# Substitutions in a nanobody directed at Sm D2

Target, small nuclear ribonucleoprotein Sm D2: QEDEEEFQKGPLSVLMHSVKNNSQVLINVRNNHKLLARVKAFDRHCNMVLENVKEMWTEVPKSGKGKKAAKPVNKDRFVSKMFLRGDSVIIVMRNP

Starting nanobody: EVQLVESGGGLVQAGGSLRLSCVASGIRIGKYFMAWYRQPPGNERDWVATISDDGAFYADSVKGRFTVSRDNAKNTLYLQMNSLEPEDTATYYCWDSADDIWGQGTLVTVSS

This is the structural model for those sequences.
């Protein structure tokens, strides 16, 4: 059927490439975080086990004083293992 | 109809152990992801552990203390929780990837 061609398109193909080649993907998550990670396992719903995750996001600190807007601050953290539910995924991209 | 029913929660002193069960009905468990999450009071649900045919995976905060397992014959997912800390206090939820459904939760309270 079209399964192999569908497998070569969309987020499943990107996830499979990561598993097969032990390569990183960039994932945009609904909480406005980005994840740079390797995919250890996944399913057809884009649920995935991620390894060596760099989680990145931006915060706008409350100044509290004077009420002027503070500049956004980029944050990150390392997470060795993470389970990501597919319903949290906006887009999955190969890491350029 | 697919249902997940958690049990085994309760009050336990710090350092203690509990074993949670999640009985599935309406589906056969065995080859897709199943997971435990927890929701501390006033906070969002946090991932705890996931099991699949490829193995068991744990959040860093519980690694070495918690063990996820499943018994396909009993259609049941388990979470063995050892060395409990007050920070483990939460409602624990079972989640099933095949139907993307949650159980009702079971409350675990760890007192100091």
């Amino acid at each position: 059927q079209e399964d192999e061609e569908e497998f070569q398109k969309g987020p499943l193909s990107v996830l499979m490439h990561s598993v097969k080649n032990n390569s990183q993907v960039l994932i945009n998550v609904r909480n406005n975080h980005k994840l740079l990670a390797r995919v250890k396992a996944f399913d057809r719903h884009c649920n995935m086990v991620l390894e060596n995750v760099k989680e990145m996001w931006t915060e706008v600190p409350k100044s509290g004083k004077g009420k002027k807007a503070a500049k956004p601050v980029n944050k990150d953290r390392f997470v060795s293992k993470m389970f990501l539910r597919g319903d949290s995924v906006i887009i999955v991209m190969r890491n350029p | 109809e697919v249902q997940l029913v958690e049990s085994g929660g309760g009050l336990v002193q710090a350092g203690g152990s509990l074993r949670l069960s999640c009985v599935a009905s309406g589906i056969r468990i065995g080859k897709y992801f199943m997971a435990w999450y927890r929701q501390p009071p006033g906070n969002e649900r946090d991932w705890v552990a996931t099991i699949s045919d490829d193995g068991a995976f744990y959040a860093d905060s519980v690694k070495g203390r918690f063990t996820v397992s499943r018994d396909n014959a009993k259609n049941t997912l388990y979470l063995q929780m050892n060395s409990l800390e007050p920070e483990d206090t939460a409602t624990y939820y079972c989640w099933d990837s095949a139907d993307d459904i949650w159980g009702q939760g079971t409350l675990v309270t760890v007192s100091s």

The site lies mainly on the target's β-strands, where A41, F42, V49, M82 and F83 sit among the polar or charged K40, D43, H45, N47, S80, K81, R85 and D87. In the starting design, binder F33, W47, T50 and W95 surround target F83, and binder F57 rests on target V49 and K81. Target R85 meets binder Y37, W95 and W102 and forms a salt bridge with binder D100.

Residues are numbered sequentially along each chain, not by an antibody convention. All complexes are modeled, and the binding outcomes drawn from them are predictions rather than measurements.

## 1. T50I

T50I, in CDR2, is predicted to be very harmful. Binder T50 lies against target F83, whereas the mutant cannot be placed reliably on the target. Isoleucine removes a hydroxyl and adds bulk, possibly more than fits beside that ring.

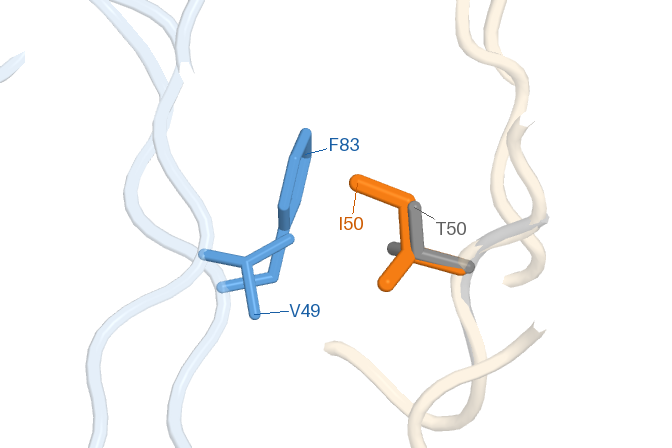
T50I overlaid on the earlier pose, with the old side chain gray, the new one orange, and target V49 and F83 blue. Only one of the repeated predictions is pictured each time, with dashes for its possible hydrogen bonds; the text follows the consensus of the predictions, so the two can differ.

## 2. A35V/T50F

The A35V/T50F mutant is also predicted to be very harmful. Binder A35, in CDR1, grazes the same target F83 that binder T50 contacts, and enlarging both leaves no dependable binding arrangement. Crowding is plausible, though neither substitution can be singled out.

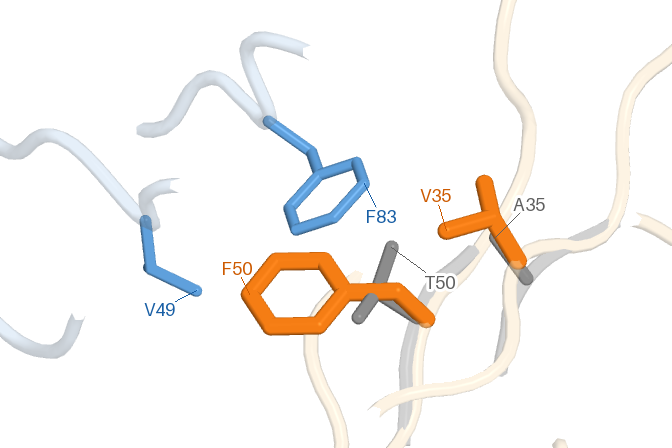
A35V/T50F overlaid on the earlier pose, with target V49 and F83.

## 3. F57R/Y58F

For F57R/Y58F, in CDR2, the predicted effect is severely harmful. Binder F57 covers target V49 and K81, while binder Y58 only brushes that lysine. The mutant has no well-defined placement, perhaps because arginine puts a positive charge near target K81, although Y58F may contribute.

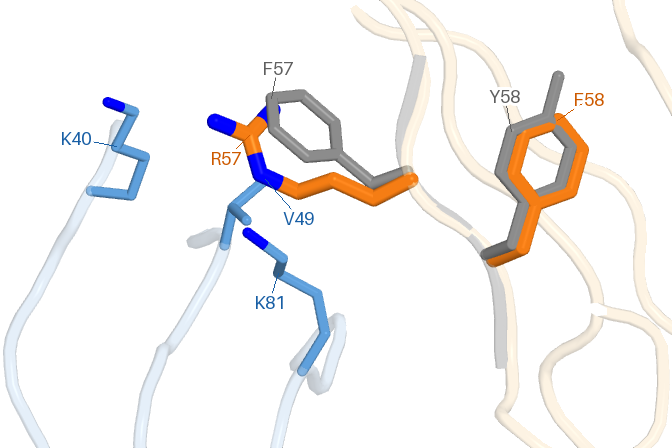
F57R/Y58F overlaid on the earlier pose, with target K40, V49 and K81.

## 4. F33M

F33M, in CDR1, is predicted to be helpful and becomes the best design so far. Methionine keeps the ring's contacts with target A41, F42, D43, N47 and F83 but gives up target V49, while binder F57 gains contact with target A41. A slimmer, flexible hydrophobic chain may let the surfaces settle together more closely.

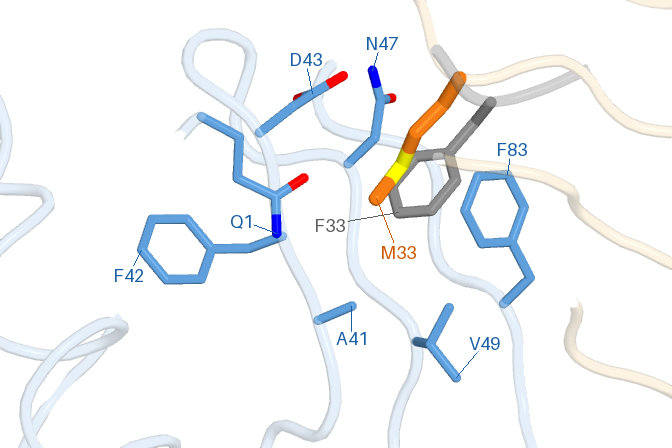
F33M with target Q1, A41, F42, D43, N47, V49 and F83.

## 5. Y58W/S97A

Added to the F33M design, Y58W/S97A is predicted to be harmful. Binder position 58 still only brushes target K81, and position 97, in CDR3, still skims target D43, H45 and N47. Binder T50 gains target V49 and binder D100 pairs with target R85, but binder W102 loses that arginine. These mixed shifts do not identify the cause.

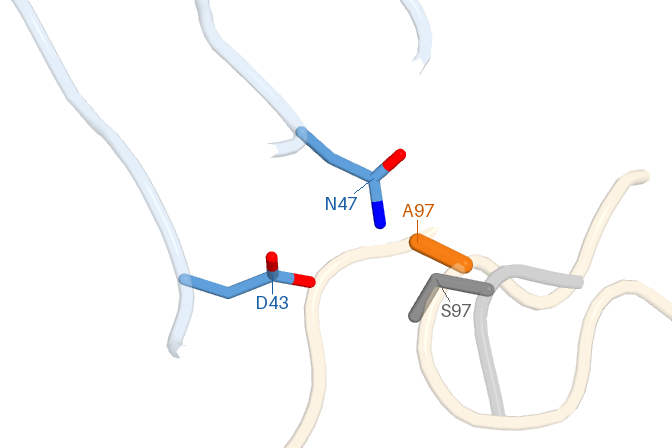
S97A with target D43 and N47.

## 6. M33Y

M33Y is predicted to be strongly harmful. Binder M33 reaches across target A41, F42, D43, N47 and F83, but tyrosine yields no convincing complex. Since phenylalanine is accommodated here, the added hydroxyl may be too bulky or too costly to bury.

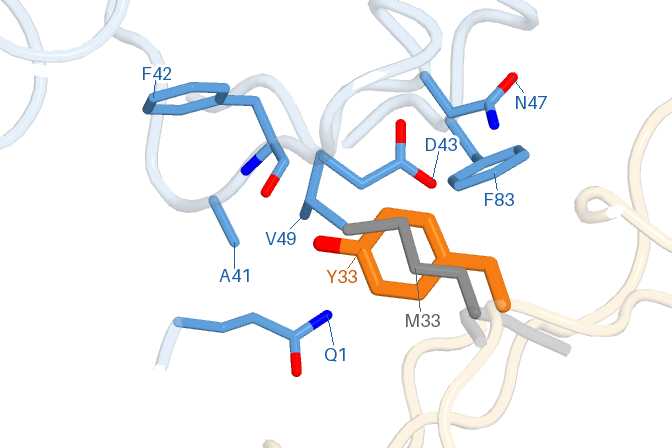
M33Y with target Q1, A41, F42, D43, N47, V49 and F83.

## 7. S97G

S97G is predicted to be harmless but offers no clear gain and is not kept. The serine's glancing contacts give way to a backbone hydrogen bond with target N47, and binder Y37 gains contact with target F83. The serine side chain thus appears dispensable.

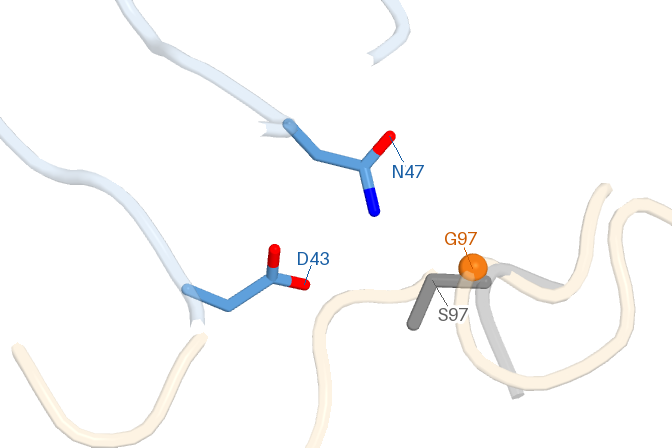
S97G with target D43 and N47.

## 8. F57M/W95Y

The pair F57M/W95Y has a very harmful predicted effect. Binder F57 sits on target A41 and V49, and binder W95, in CDR3, spans target F83 and R85. With both replaced, the binder's placement is uncertain. Lost aromatic surface at either position could be responsible.

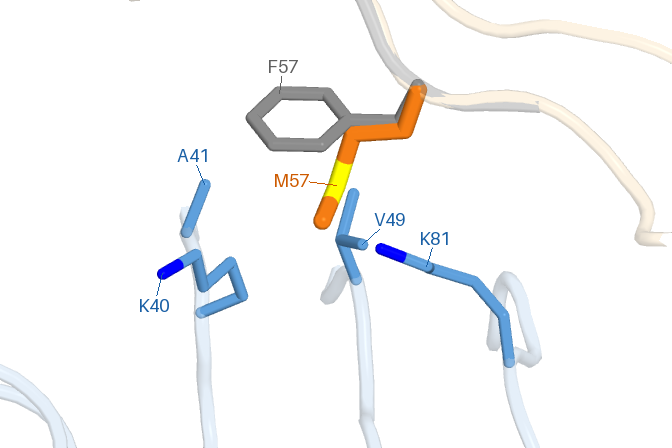
F57M overlaid on the earlier pose, with target K40, A41, V49 and K81.

## 9. Y58P

Y58P is predicted to be neutral and is not carried forward. Proline, like tyrosine, scarcely reaches target K81, while binder T50 gains contact with target V49. Tolerance of so different a residue suggests that the ring at binder position 58 contributes little.

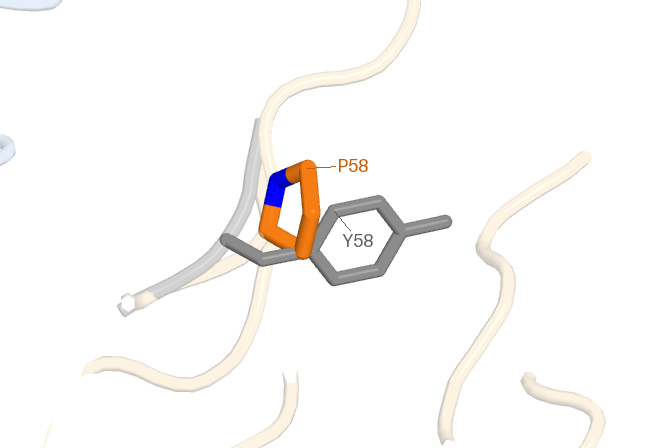
Y58P, with no target residue close enough to be drawn.

## 10. M33V/D54S

M33V/D54S is predicted to be highly harmful. Binder D54, in CDR2, shares target A41 with binder M33, and the mutant finds no reliable fit. Short, branched valine may fail to span the patch that methionine covers, but its effect cannot be separated from that of D54S.

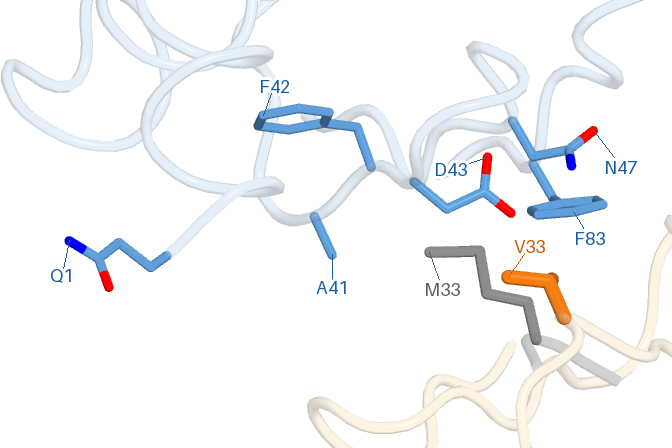
M33V with target Q1, A41, F42, D43, N47 and F83.

## 11. A35Y

With A35Y, the prediction is again very harmful. The slight contact of binder A35 with target F83 gives way to a poorly defined complex. A tyrosine ring probably needs more room than this position offers.

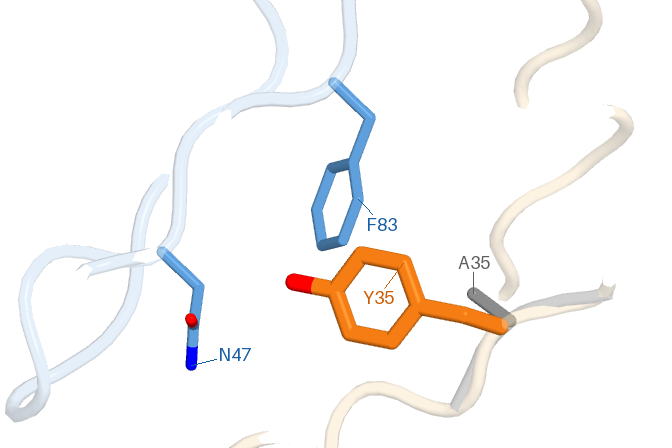
A35Y overlaid on the earlier pose, with target N47 and F83.

## 12. D54E/Y58I

D54E/Y58I is predicted to be harmless but no better, leaving F33M the best design so far. Glutamate preserves the contact with target A41, and isoleucine stays at the fringe of target K81. Binder Y37 gains target F83 and binder D100 forms a salt bridge with target R85, without evident benefit.

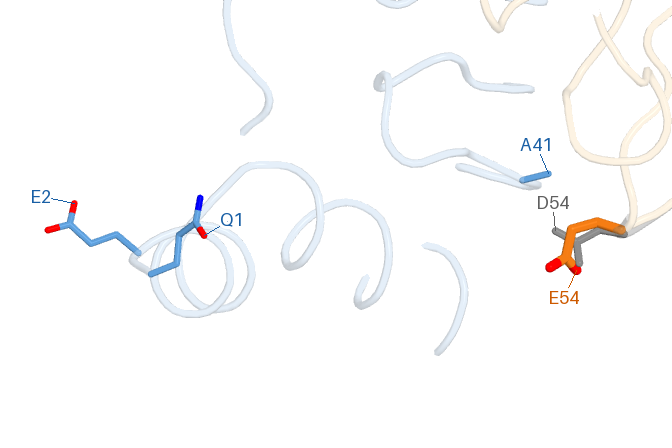
D54E with target Q1, E2 and A41.

## 13. S97A

On its own, S97A is predicted to be harmful, so it could account for the result of Y58W/S97A. Alanine skims target D43, H45 and N47 as serine does, and binder D100 pairs with target R85, so the contacts do not explain the loss. Perhaps a nonpolar side chain suits this polar patch less well than a hydroxyl or, as in glycine, no side chain.

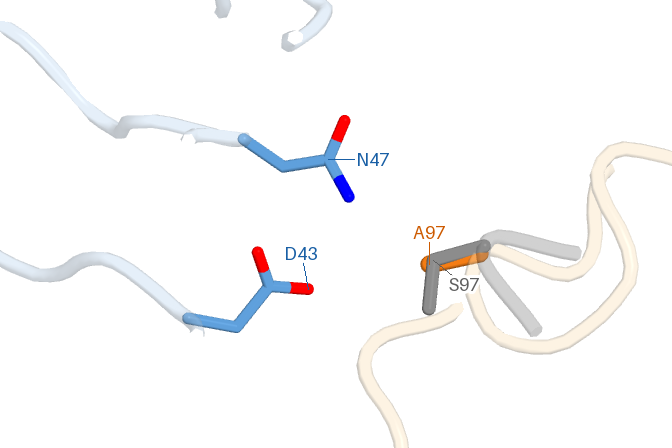
S97A with target D43 and N47.

## 14. Y58F/S97H

Y58F/S97H is predicted to be severely harmful. Both original residues touch the target only lightly, yet the mutant cannot be positioned with confidence. Because binder position 58 tolerates proline, histidine crowding target D43, H45 and N47 seems the likelier cause, though Y58F is not tested alone.

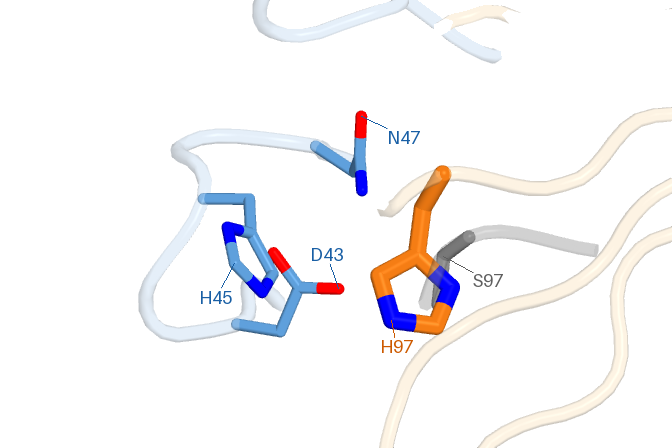
S97H with target D43, H45 and N47.

## 15. S97V

The S97V substitution is predicted to be very harmful. Valine presses against target N47 and F83, while binder M33 loses target D43 and N47 and binder W102 loses target R85. New contacts of binder T50 with target V49 and binder D100 with target R85 do not compensate. The added bulk appears to disturb more useful packing.

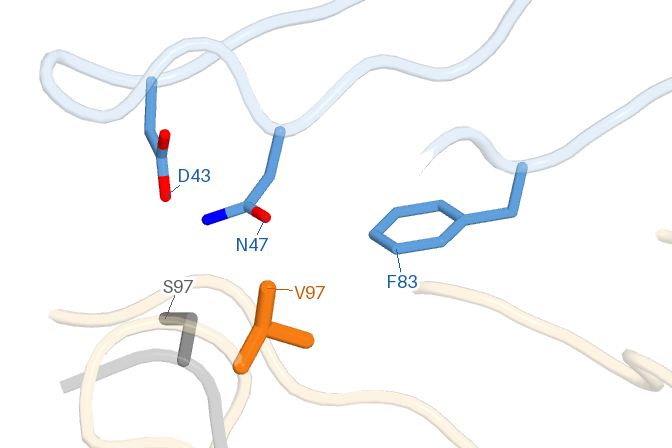
S97V with target D43, N47 and F83.

## 16. Y32N/A98Q

Y32N/A98Q is predicted to be helpful and is kept. Neither binder position 32, in CDR1, nor 98, in CDR3, makes steady contact with the target before or after, but binder A35 now rests against target F83. An indirect effect on loop shape is possible, and neither substitution can be credited alone.

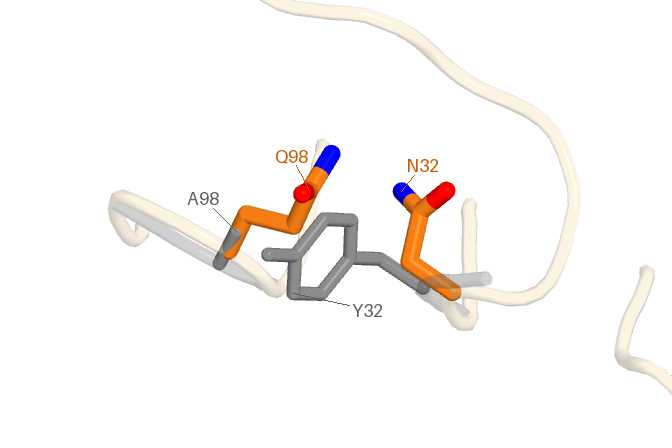
Y32N/A98Q, with no target residue close enough to be drawn.

## The final design and the target's preferences

The best design overall is Y32N/F33M/A98Q: EVQLVESGGGLVQAGGSLRLSCVASGIRIGKNMMAWYRQPPGNERDWVATISDDGAFYADSVKGRFTVSRDNAKNTLYLQMNSLEPEDTATYYCWDSQDDIWGQGTLVTVSS

It is predicted to bind far better than the starting nanobody, with moderate confidence in the modeled interface.

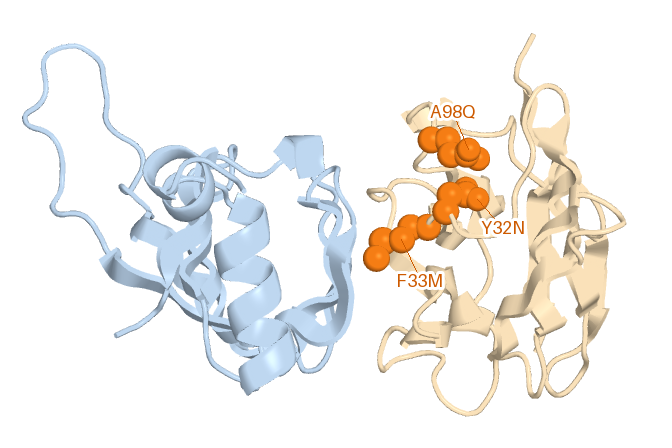
The whole final complex, with the target pale blue, the binder pale orange and the side chains that differ from the start as orange spheres.

The predictions favor a close enclosure of target F83 by binder M33, A35, Y37, W47, T50 and W95. At binder position 33, flexible methionine is preferred to phenylalanine, and tyrosine is strongly disfavored. Small residues are favored at binder positions 35 and 50, where every mutant with added bulk fares much worse. Binder F57, over target A41 and V49, and binder W95, against target R85, appear worth keeping, although that evidence comes from paired substitutions.

Beside target D43, H45 and N47, the predictions favor serine or glycine at binder position 97 and argue against alanine, valine and probably histidine. Binder positions 54 and 58 accept some variation, and N32 with Q98 is favored as a pair despite lacking steady target contact. Extra contacts, including a salt bridge to target R85, do not by themselves signal better predicted binding.